# Side-chain chemistry at a minibinder's interface with a DUF2442 protein

The target is a DUF2442 domain-containing protein from the FCB group of bacteria, and the sequence used here may represent just one domain of it.

Target sequence: MDNGEIREALLRGYDKVRWLDEAKRLECHRPSILDIRFDESHMHVYLDDDRGISVPLRWYPRLYFGSPEDRADWELWCHESEDVYDVIAWETLDEHIRLESLLAGRASRESVTSIRRWLKGERLYEVYDE

The binding site spans strands, loops and short helical stretches, mixing aromatic side chains with charged ones. The starting design, a 74-residue minibinder, meets it mainly through helices 1 and 4.

Starting binder sequence: SRKLSPQQLHYVGKELIYYLRDQGYSDAEIEAAIEDDDFVRRVAKKELGVDFDDDEGQFAQFVYQLKKLAKIML

Predicted starting complex, target first:
Amino acid sequence: MDNGEIREALLRGYDKVRWLDEAKRLECHRPSILDIRFDESHMHVYLDDDRGISVPLRWYPRLYFGSPEDRADWELWCHESEDVYDVIAWETLDEHIRLESLLAGRASRESVTSIRRWLKGERLYEVYDE
Amino acid sequence: SRKLSPQQLHYVGKELIYYLRDQGYSDAEIEAAIEDDDFVRRVAKKELGVDFDDDEGQFAQFVYQLKKLAKIML
Repeated sequence: MDNGEIREALLRGYDKVRWLDEAKRLECHRPSILDIRFDESHMHVYLDDDRGISVPLRWYPRLYFGSPEDRADWELWCHESEDVYDVIAWETLDEHIRLESLLAGRASRESVTSIRRWLKGERLYEVYDE
Repeated sequence: SRKLSPQQLHYVGKELIYYLRDQGYSDAEIEAAIEDDDFVRRVAKKELGVDFDDDEGQFAQFVYQLKKLAKIML
């Protein structure tokens, strides 16, 4: 397949996507998180609208300093509506990431003091009566 | 008005504190703001999508957790 044939195939795909669902684009559809993968430096989040978001692990110190096993032990929550998975939760790491924050490019907003407490072994569940 | 689990209330409390930081509140201002129940209810509802109006017990649990979170996070 020459470069002209490749270009035309890509343009047909773009043209189809661009006009396929004007009403859905105008509704400001809220995507759900489907899956999460990790490599040694990044977290990769996959959405039900075929987008992927990759963020550095070092943006989220609890993920960065957590074990690979603890990072992999995530679950998805429906928070703002009952049918949209818009929060990733790590119970063991006590970390939560909103899809909105990922889309906005926001890193963890946790203080250095709070992270140091956690690294020393202080846990919020020990502050609760369970 | 759905019922949130203790883990979800914990999350909402963290997000409320983070929201106030994003709005430019100092730690002292956050400590003062979370003492105002009407303010806490408004921020939780408007910004975090959580309405406690029909569950006074759950709101009391949330405020208790929020104050404990502030002791750790601030």

All structures and outcomes here are model predictions, and experiments might show different effects. Each variant is made from, and compared with, the running best, which begins as the starting design. Edits always refer to the binder.

## The end of helix 4 and the start of helix 1

The first edit is M73F, near the end of helix 4, where the methionine's backbone hydrogen-bonds to target S111. The variant is predicted to bind much better and becomes the running best. F73 gives up that bond and lies against target R62 and E110, while binder Y11 gains a hydrogen bond to target H79. A broad, rigid ring probably covers the aliphatic stems of these charged residues better than a flexible methionine does.

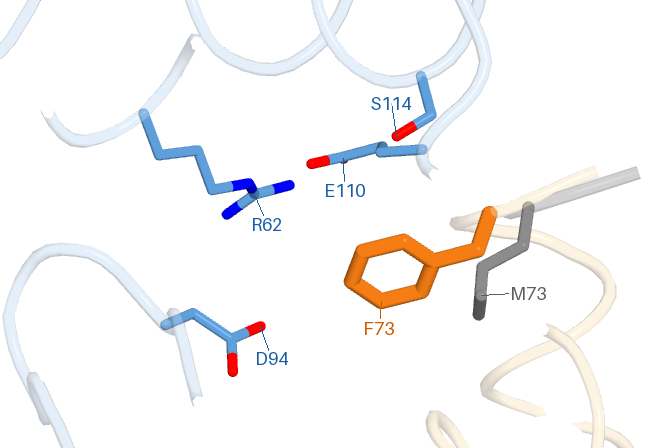
M73F near target R62, D94, E110 and S114, with the old side chain in gray, the new one in orange and target residues in blue. Throughout, dashed lines are the polar contacts of just the one model drawn; a bond that most other predictions lack is treated as absent in the text.

Q8W/K71I changes a glutamine in helix 1 that rests on target W77 and a lysine in helix 4 that only grazes target R117. The result is a better predicted binder, and both edits are carried forward. W8 stays against W77, and I71 remains marginal to R117. Binder R2 gains a salt bridge to target E75 and contact with W77, and binder K3 hydrogen-bonds to the target's H79 backbone. Aromatic contact between the tryptophans is a plausible benefit, although neither edit is tested alone.

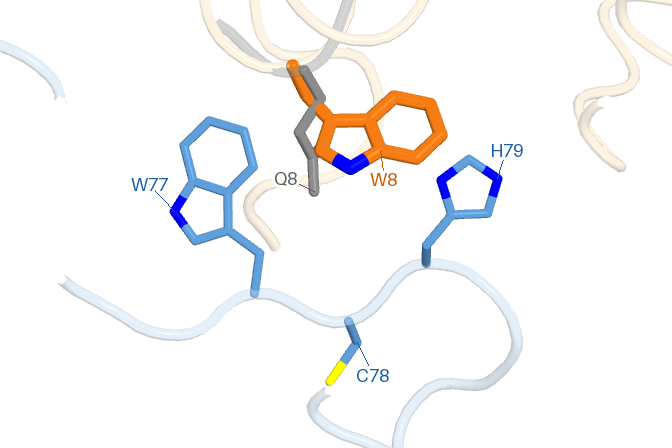
Q8W beside target W77, C78 and H79.

## Helix 1 along the target's strands

In Y11F/K68R, the original tyrosine nestles among target W77, H79, V87, H96 and R98 and hydrogen-bonds to H79, while the helix 4 lysine touches target V127 and bonds to its backbone. This variant is predicted to bind worse and is set aside. R68 preserves the lysine's contacts, but F11 loses H79 entirely, and binder K3 loses its bond to that residue too. The missing hydroxyl is the likelier cause, though the pairing leaves this uncertain.

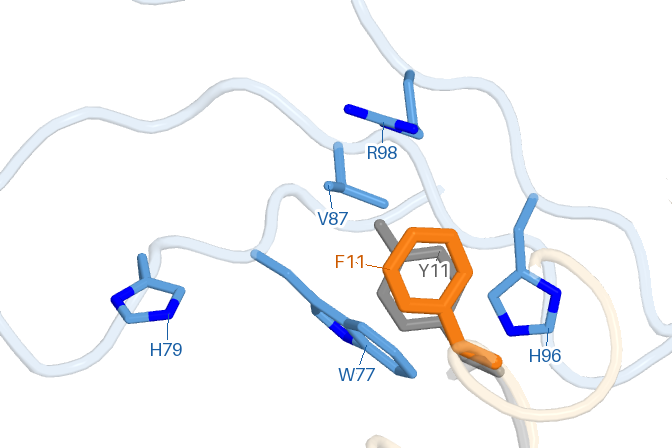
Y11F among target W77, H79, V87, H96 and R98.

Q7R/D22S alters both ends of helix 1, where Q7 touches target W77 and Y128 and D22 forms a salt bridge with target R109. Predicted binding is about the same, so the running best stands. R7 keeps W77 and pairs with target E75 and E91, whereas S22 hardly reaches R109. The gain and loss may cancel, or these charge pairs may simply contribute little.

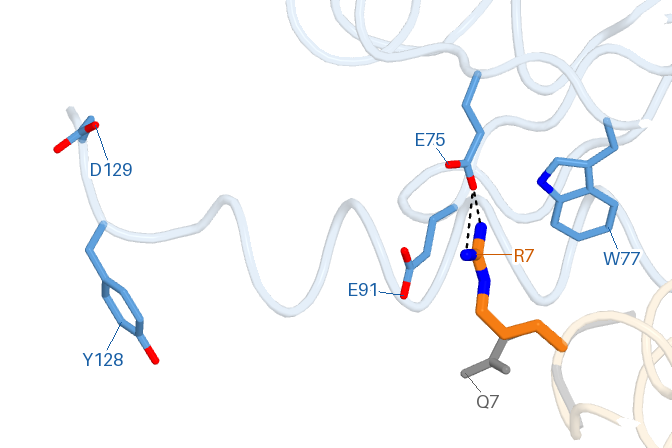
Q7R with target E75, W77, E91, Y128 and D129.

K14R is a single edit in the middle of helix 1. The lysine forms a salt bridge with target D94 and hydrogen-bonds to the D94 backbone and to target H96. With arginine, the design is a poorer predicted binder and is not kept. R14 retains the D94 interactions and adds salt bridges to target E95 and E110, but it loses H96 and brings its positive charge close to target R62. The site seems to suit lysine's compact charged tip, and extra salt bridges do not make up for a poorer fit.

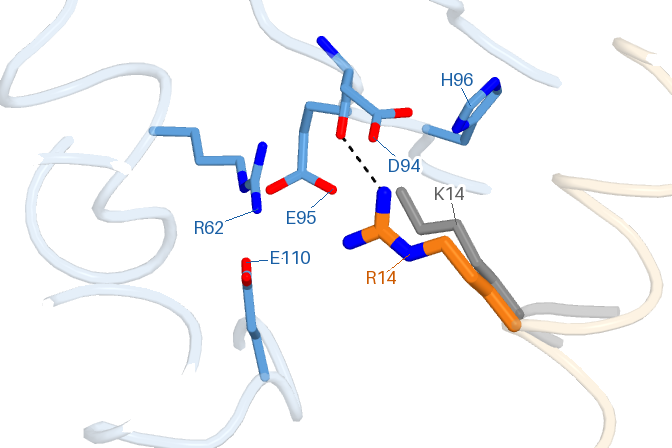
K14R amid target R62, D94, E95, H96 and E110.

E15Q/L69V replaces a glutamate that leans on target R98 and forms salt bridges with R98 and R109, along with a helix 4 leucine that has no lasting target contact. The pair is predicted to bind better and joins the running best. Q15 still lies along R98 without the salt bridges, and V69 stays off the target. Elsewhere, binder D22 settles against target R109 and binder F73 reaches target D94. The contacts do not readily explain why removing favorable charge pairs should help, and either edit could be responsible.

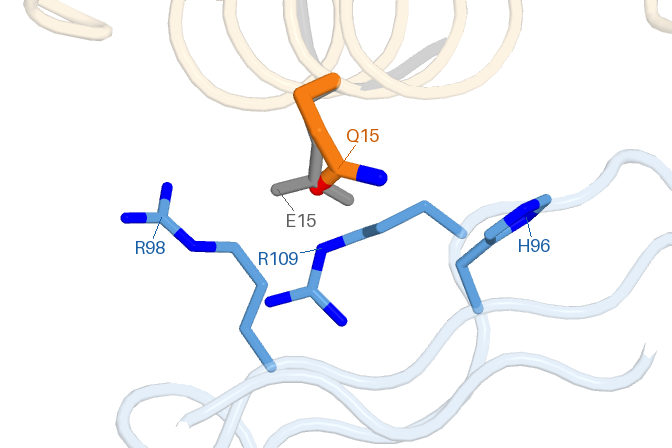
E15Q near target H96, R98 and R109.

K14H/D22E changes the lysine held by target D94 and H96 and the aspartate paired with target R109. A much poorer predicted binder results, and it is dropped. H14 keeps only a hydrogen bond to D94, and binder H10 no longer rests against that residue. E22 maintains the R109 interactions and adds a salt bridge to target R106. Suspicion therefore falls on the histidine, which is shorter than lysine and usually uncharged.

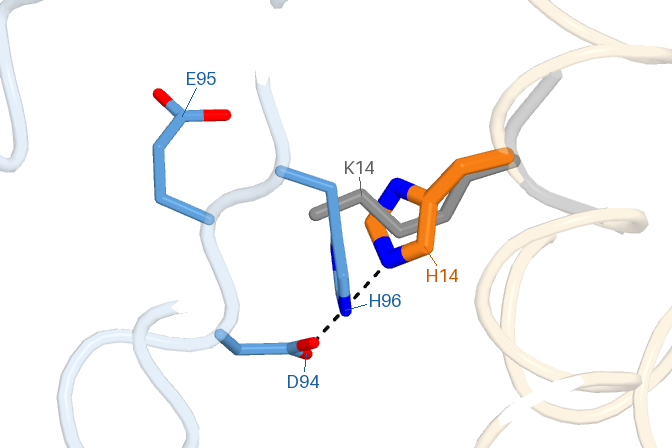
K14H beside target D94, E95 and H96.

## Helix 1 and the binder's C-terminal region

Q15I/L74Q replaces the glutamine lying along target R98 and the terminal leucine, which only brushes target S111, T113 and R117. The variant is predicted to bind much worse and is discarded. It cannot be placed reliably on the target, so no new contacts can be read. A branched hydrophobic residue may sit poorly beside R98, but the terminal edit could equally be responsible.

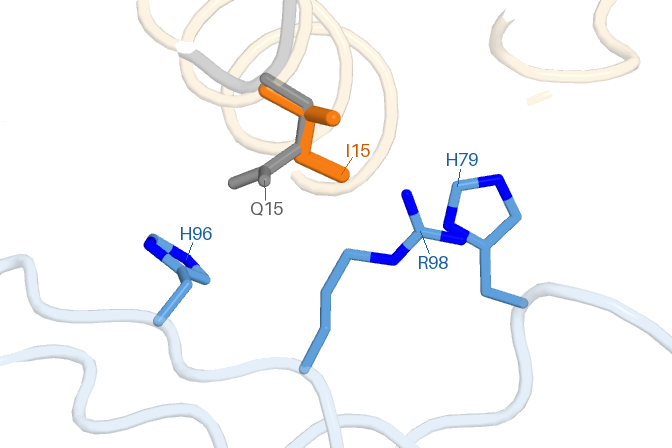
Q15I near target H79, H96 and R98, with the variant laid onto the earlier design's pose.

K68V edits a helix 4 lysine that, in the running best, only skims target residues Y125 to Y128. The prediction shows essentially no change in binding, and the lysine is retained. V68 contacts target Y125, as does binder Y64, and binder W8 gains a hydrogen bond to the target's C78 backbone. Position 68 appears peripheral, with no particular need for a positive charge.

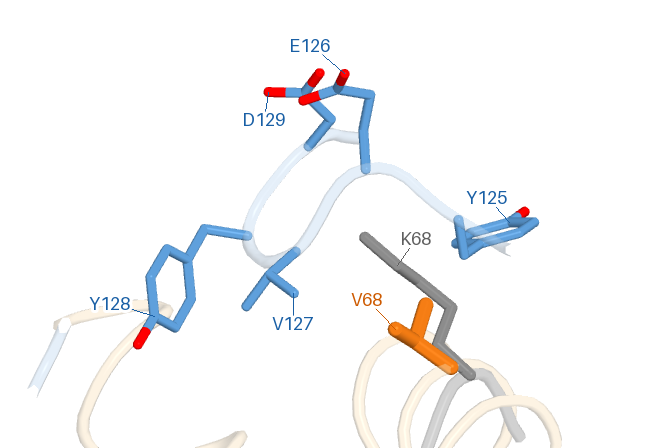
K68V alongside target residues Y125 to D129.

D22Q/L74W removes the charge paired with target R109 and enlarges the loosely engaged terminal leucine. This combination is a much poorer predicted binder and goes no further. W74 lies against target E110, but Q22 scarcely meets R109, and binder R21 loses its hydrogen bond to the R109 backbone. The bulky tryptophan may disturb the fit against this loop. Losing the charge is a less convincing explanation by itself, since D22S was tolerated alongside Q7R.

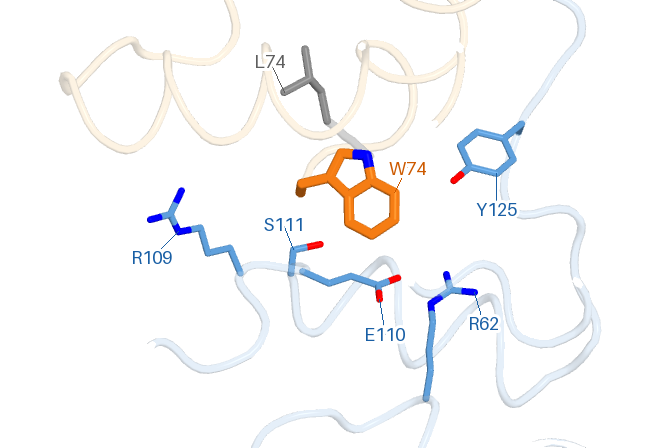
L74W near target R62, R109, E110, S111 and Y125, with the old binder laid onto the new pose.

## The face of helix 1 and its surroundings

Y11M/Y18R replaces the tyrosine that bonds to target H79 and another that rests on target R109 and E110. The design is predicted to bind far worse, and neither edit is kept. No dependable binding pose emerges. Methionine lacks the ring and hydroxyl used at position 11, and R18 might be repelled by R109, but these effects cannot be separated.

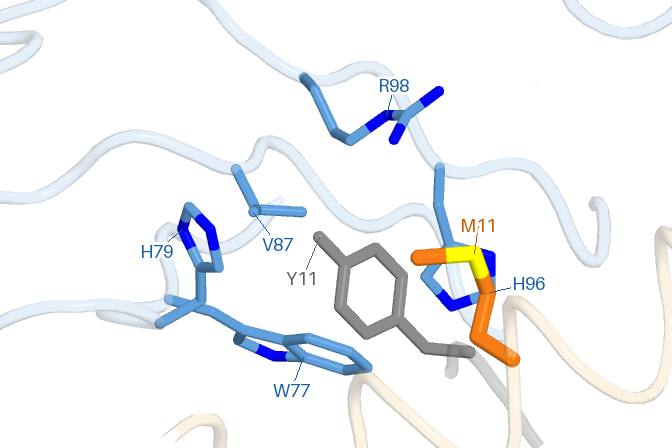
Y11M with target W77, H79, V87, H96 and R98.

K14L/R21M puts hydrophobic residues in place of the lysine engaging target D94 and H96 and the arginine bonded to the target's R109 backbone. It is a far poorer predicted binder, leaving the running best unchanged. Its position on the target is too uncertain to assign contacts. Neither new side chain can donate a hydrogen bond, which probably leaves polar target groups without partners.

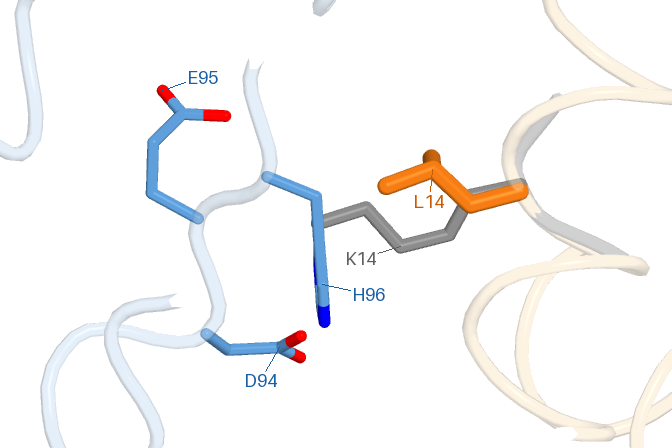
K14L near target D94, E95 and H96, with the variant laid onto the earlier design's pose.

K14E/K68N reverses the charge facing target D94 and shortens the lysine at the edge of the target's Y125 to Y128 loop. The variant is predicted to bind much worse and is rejected. E14 still hydrogen-bonds to target H96 but places a negative charge beside D94, while N68 touches target Y125. Because position 68 tolerated valine, repulsion at position 14 is the more likely cause.

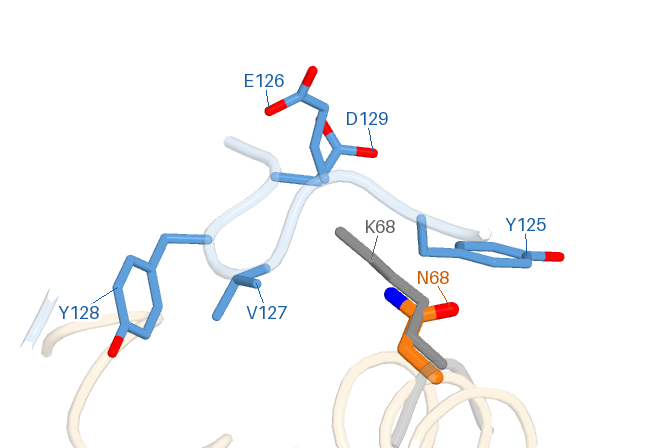
K68N alongside target residues Y125 to D129.

P6Y/Y11L changes a helix 1 proline with no persistent target contact and the tyrosine seated between target W77, H79, V87, H96 and R98. The outcome is a much poorer predicted binder, which is not carried forward. Y6 reaches target Y128 and D129, but L11 loses H79 and R98, and binder R2, K3 and H10 each lose contact too. New interactions at the rim apparently cannot offset an underfilled center, although the proline edit may also do harm.

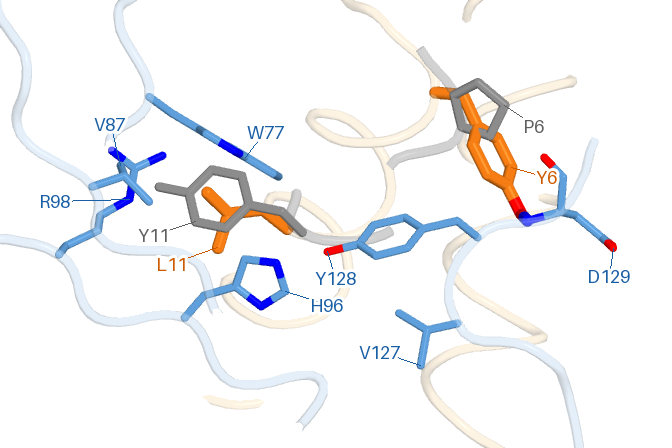
P6Y/Y11L with target W77, V87, H96, R98, V127, Y128 and D129.

Y11M/I71L pairs a substitution of the same tyrosine with one of the isoleucine that now rests on target L124. This variant is predicted to bind far worse and is also set aside. M11 keeps target W77, V87 and H96 but loses H79 and R98, and L71 shifts to target Y125. Every replacement for Y11 that can be placed loses H79, suggesting that the hydroxyl matters, though each comes with a second edit.

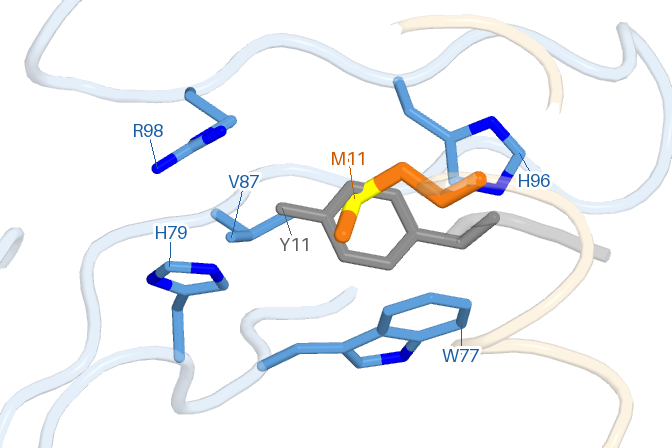
Y11M among target W77, H79, V87, H96 and R98.

## Helix 3

K46R changes a lysine that makes no sustained contact with the target. The variant is predicted to bind about as well as the running best and is not adopted. R46 also stays clear of the target, as might be expected for a conservative exchange away from the interface.

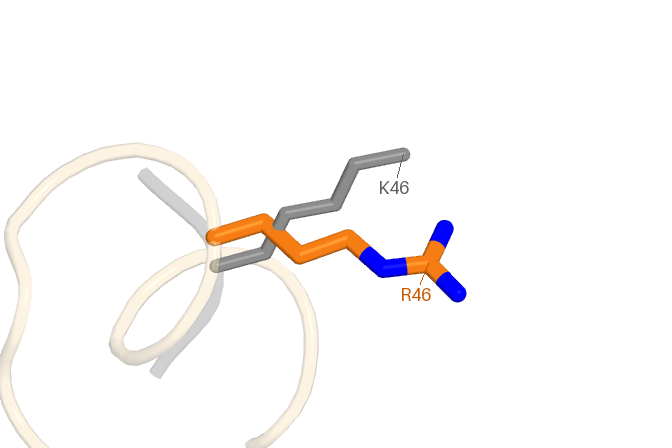
K46R, with no target residue close enough to be drawn.

## What the target wants from a binder

The best design overall carries Q8W/E15Q/L69V/K71I/M73F. It is predicted to bind much better than the starting design, and its interface is modelled with confidence.

Final binder sequence: SRKLSPQWLHYVGKQLIYYLRDQGYSDAEIEAAIEDDDFVRRVAKKELGVDFDDDEGQFAQFVYQLKKVAIIFL

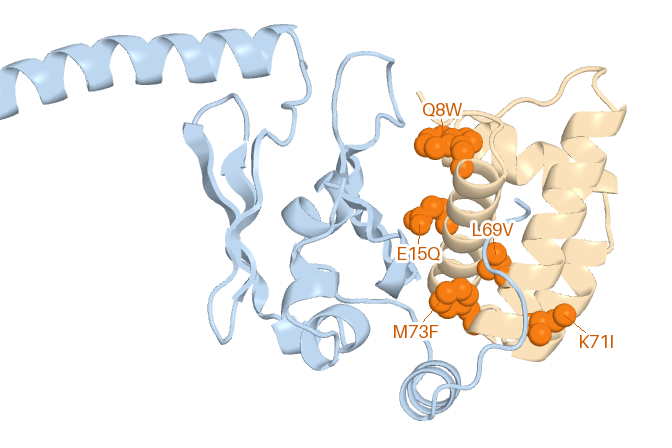
The whole final complex, with the target in pale blue, the binder in pale orange and side chains that differ from the start as orange spheres.

The predictions favor an interface centered on binder positions 11, 14 and 73. Tyrosine at 11 fills the patch around target W77, V87, H96 and R98 while bonding to H79. Lysine at 14 supplies a compact positive charge for target D94 and a hydrogen bond to H96. Phenylalanine at 73, the only improvement isolated to one edit, covers target R62, D94 and E110.

Around these, the predictions favor tryptophan at 8 against target W77 and glutamine at 15 along target R98, although their credit is shared with I71 and V69, respectively. Binder Y18, R21 and D22 are reasonable to retain against the target's R109 loop, while positions 46 and 68 tolerate at least some change.

They argue against replacing K14, even with arginine, and against removing the ring or hydroxyl of Y11. Replacing L74 with glutamine or tryptophan also warrants caution, though both were tried only in pairs. Added salt bridges do not reliably improve predicted binding here, and close fit at the central positions appears to matter more.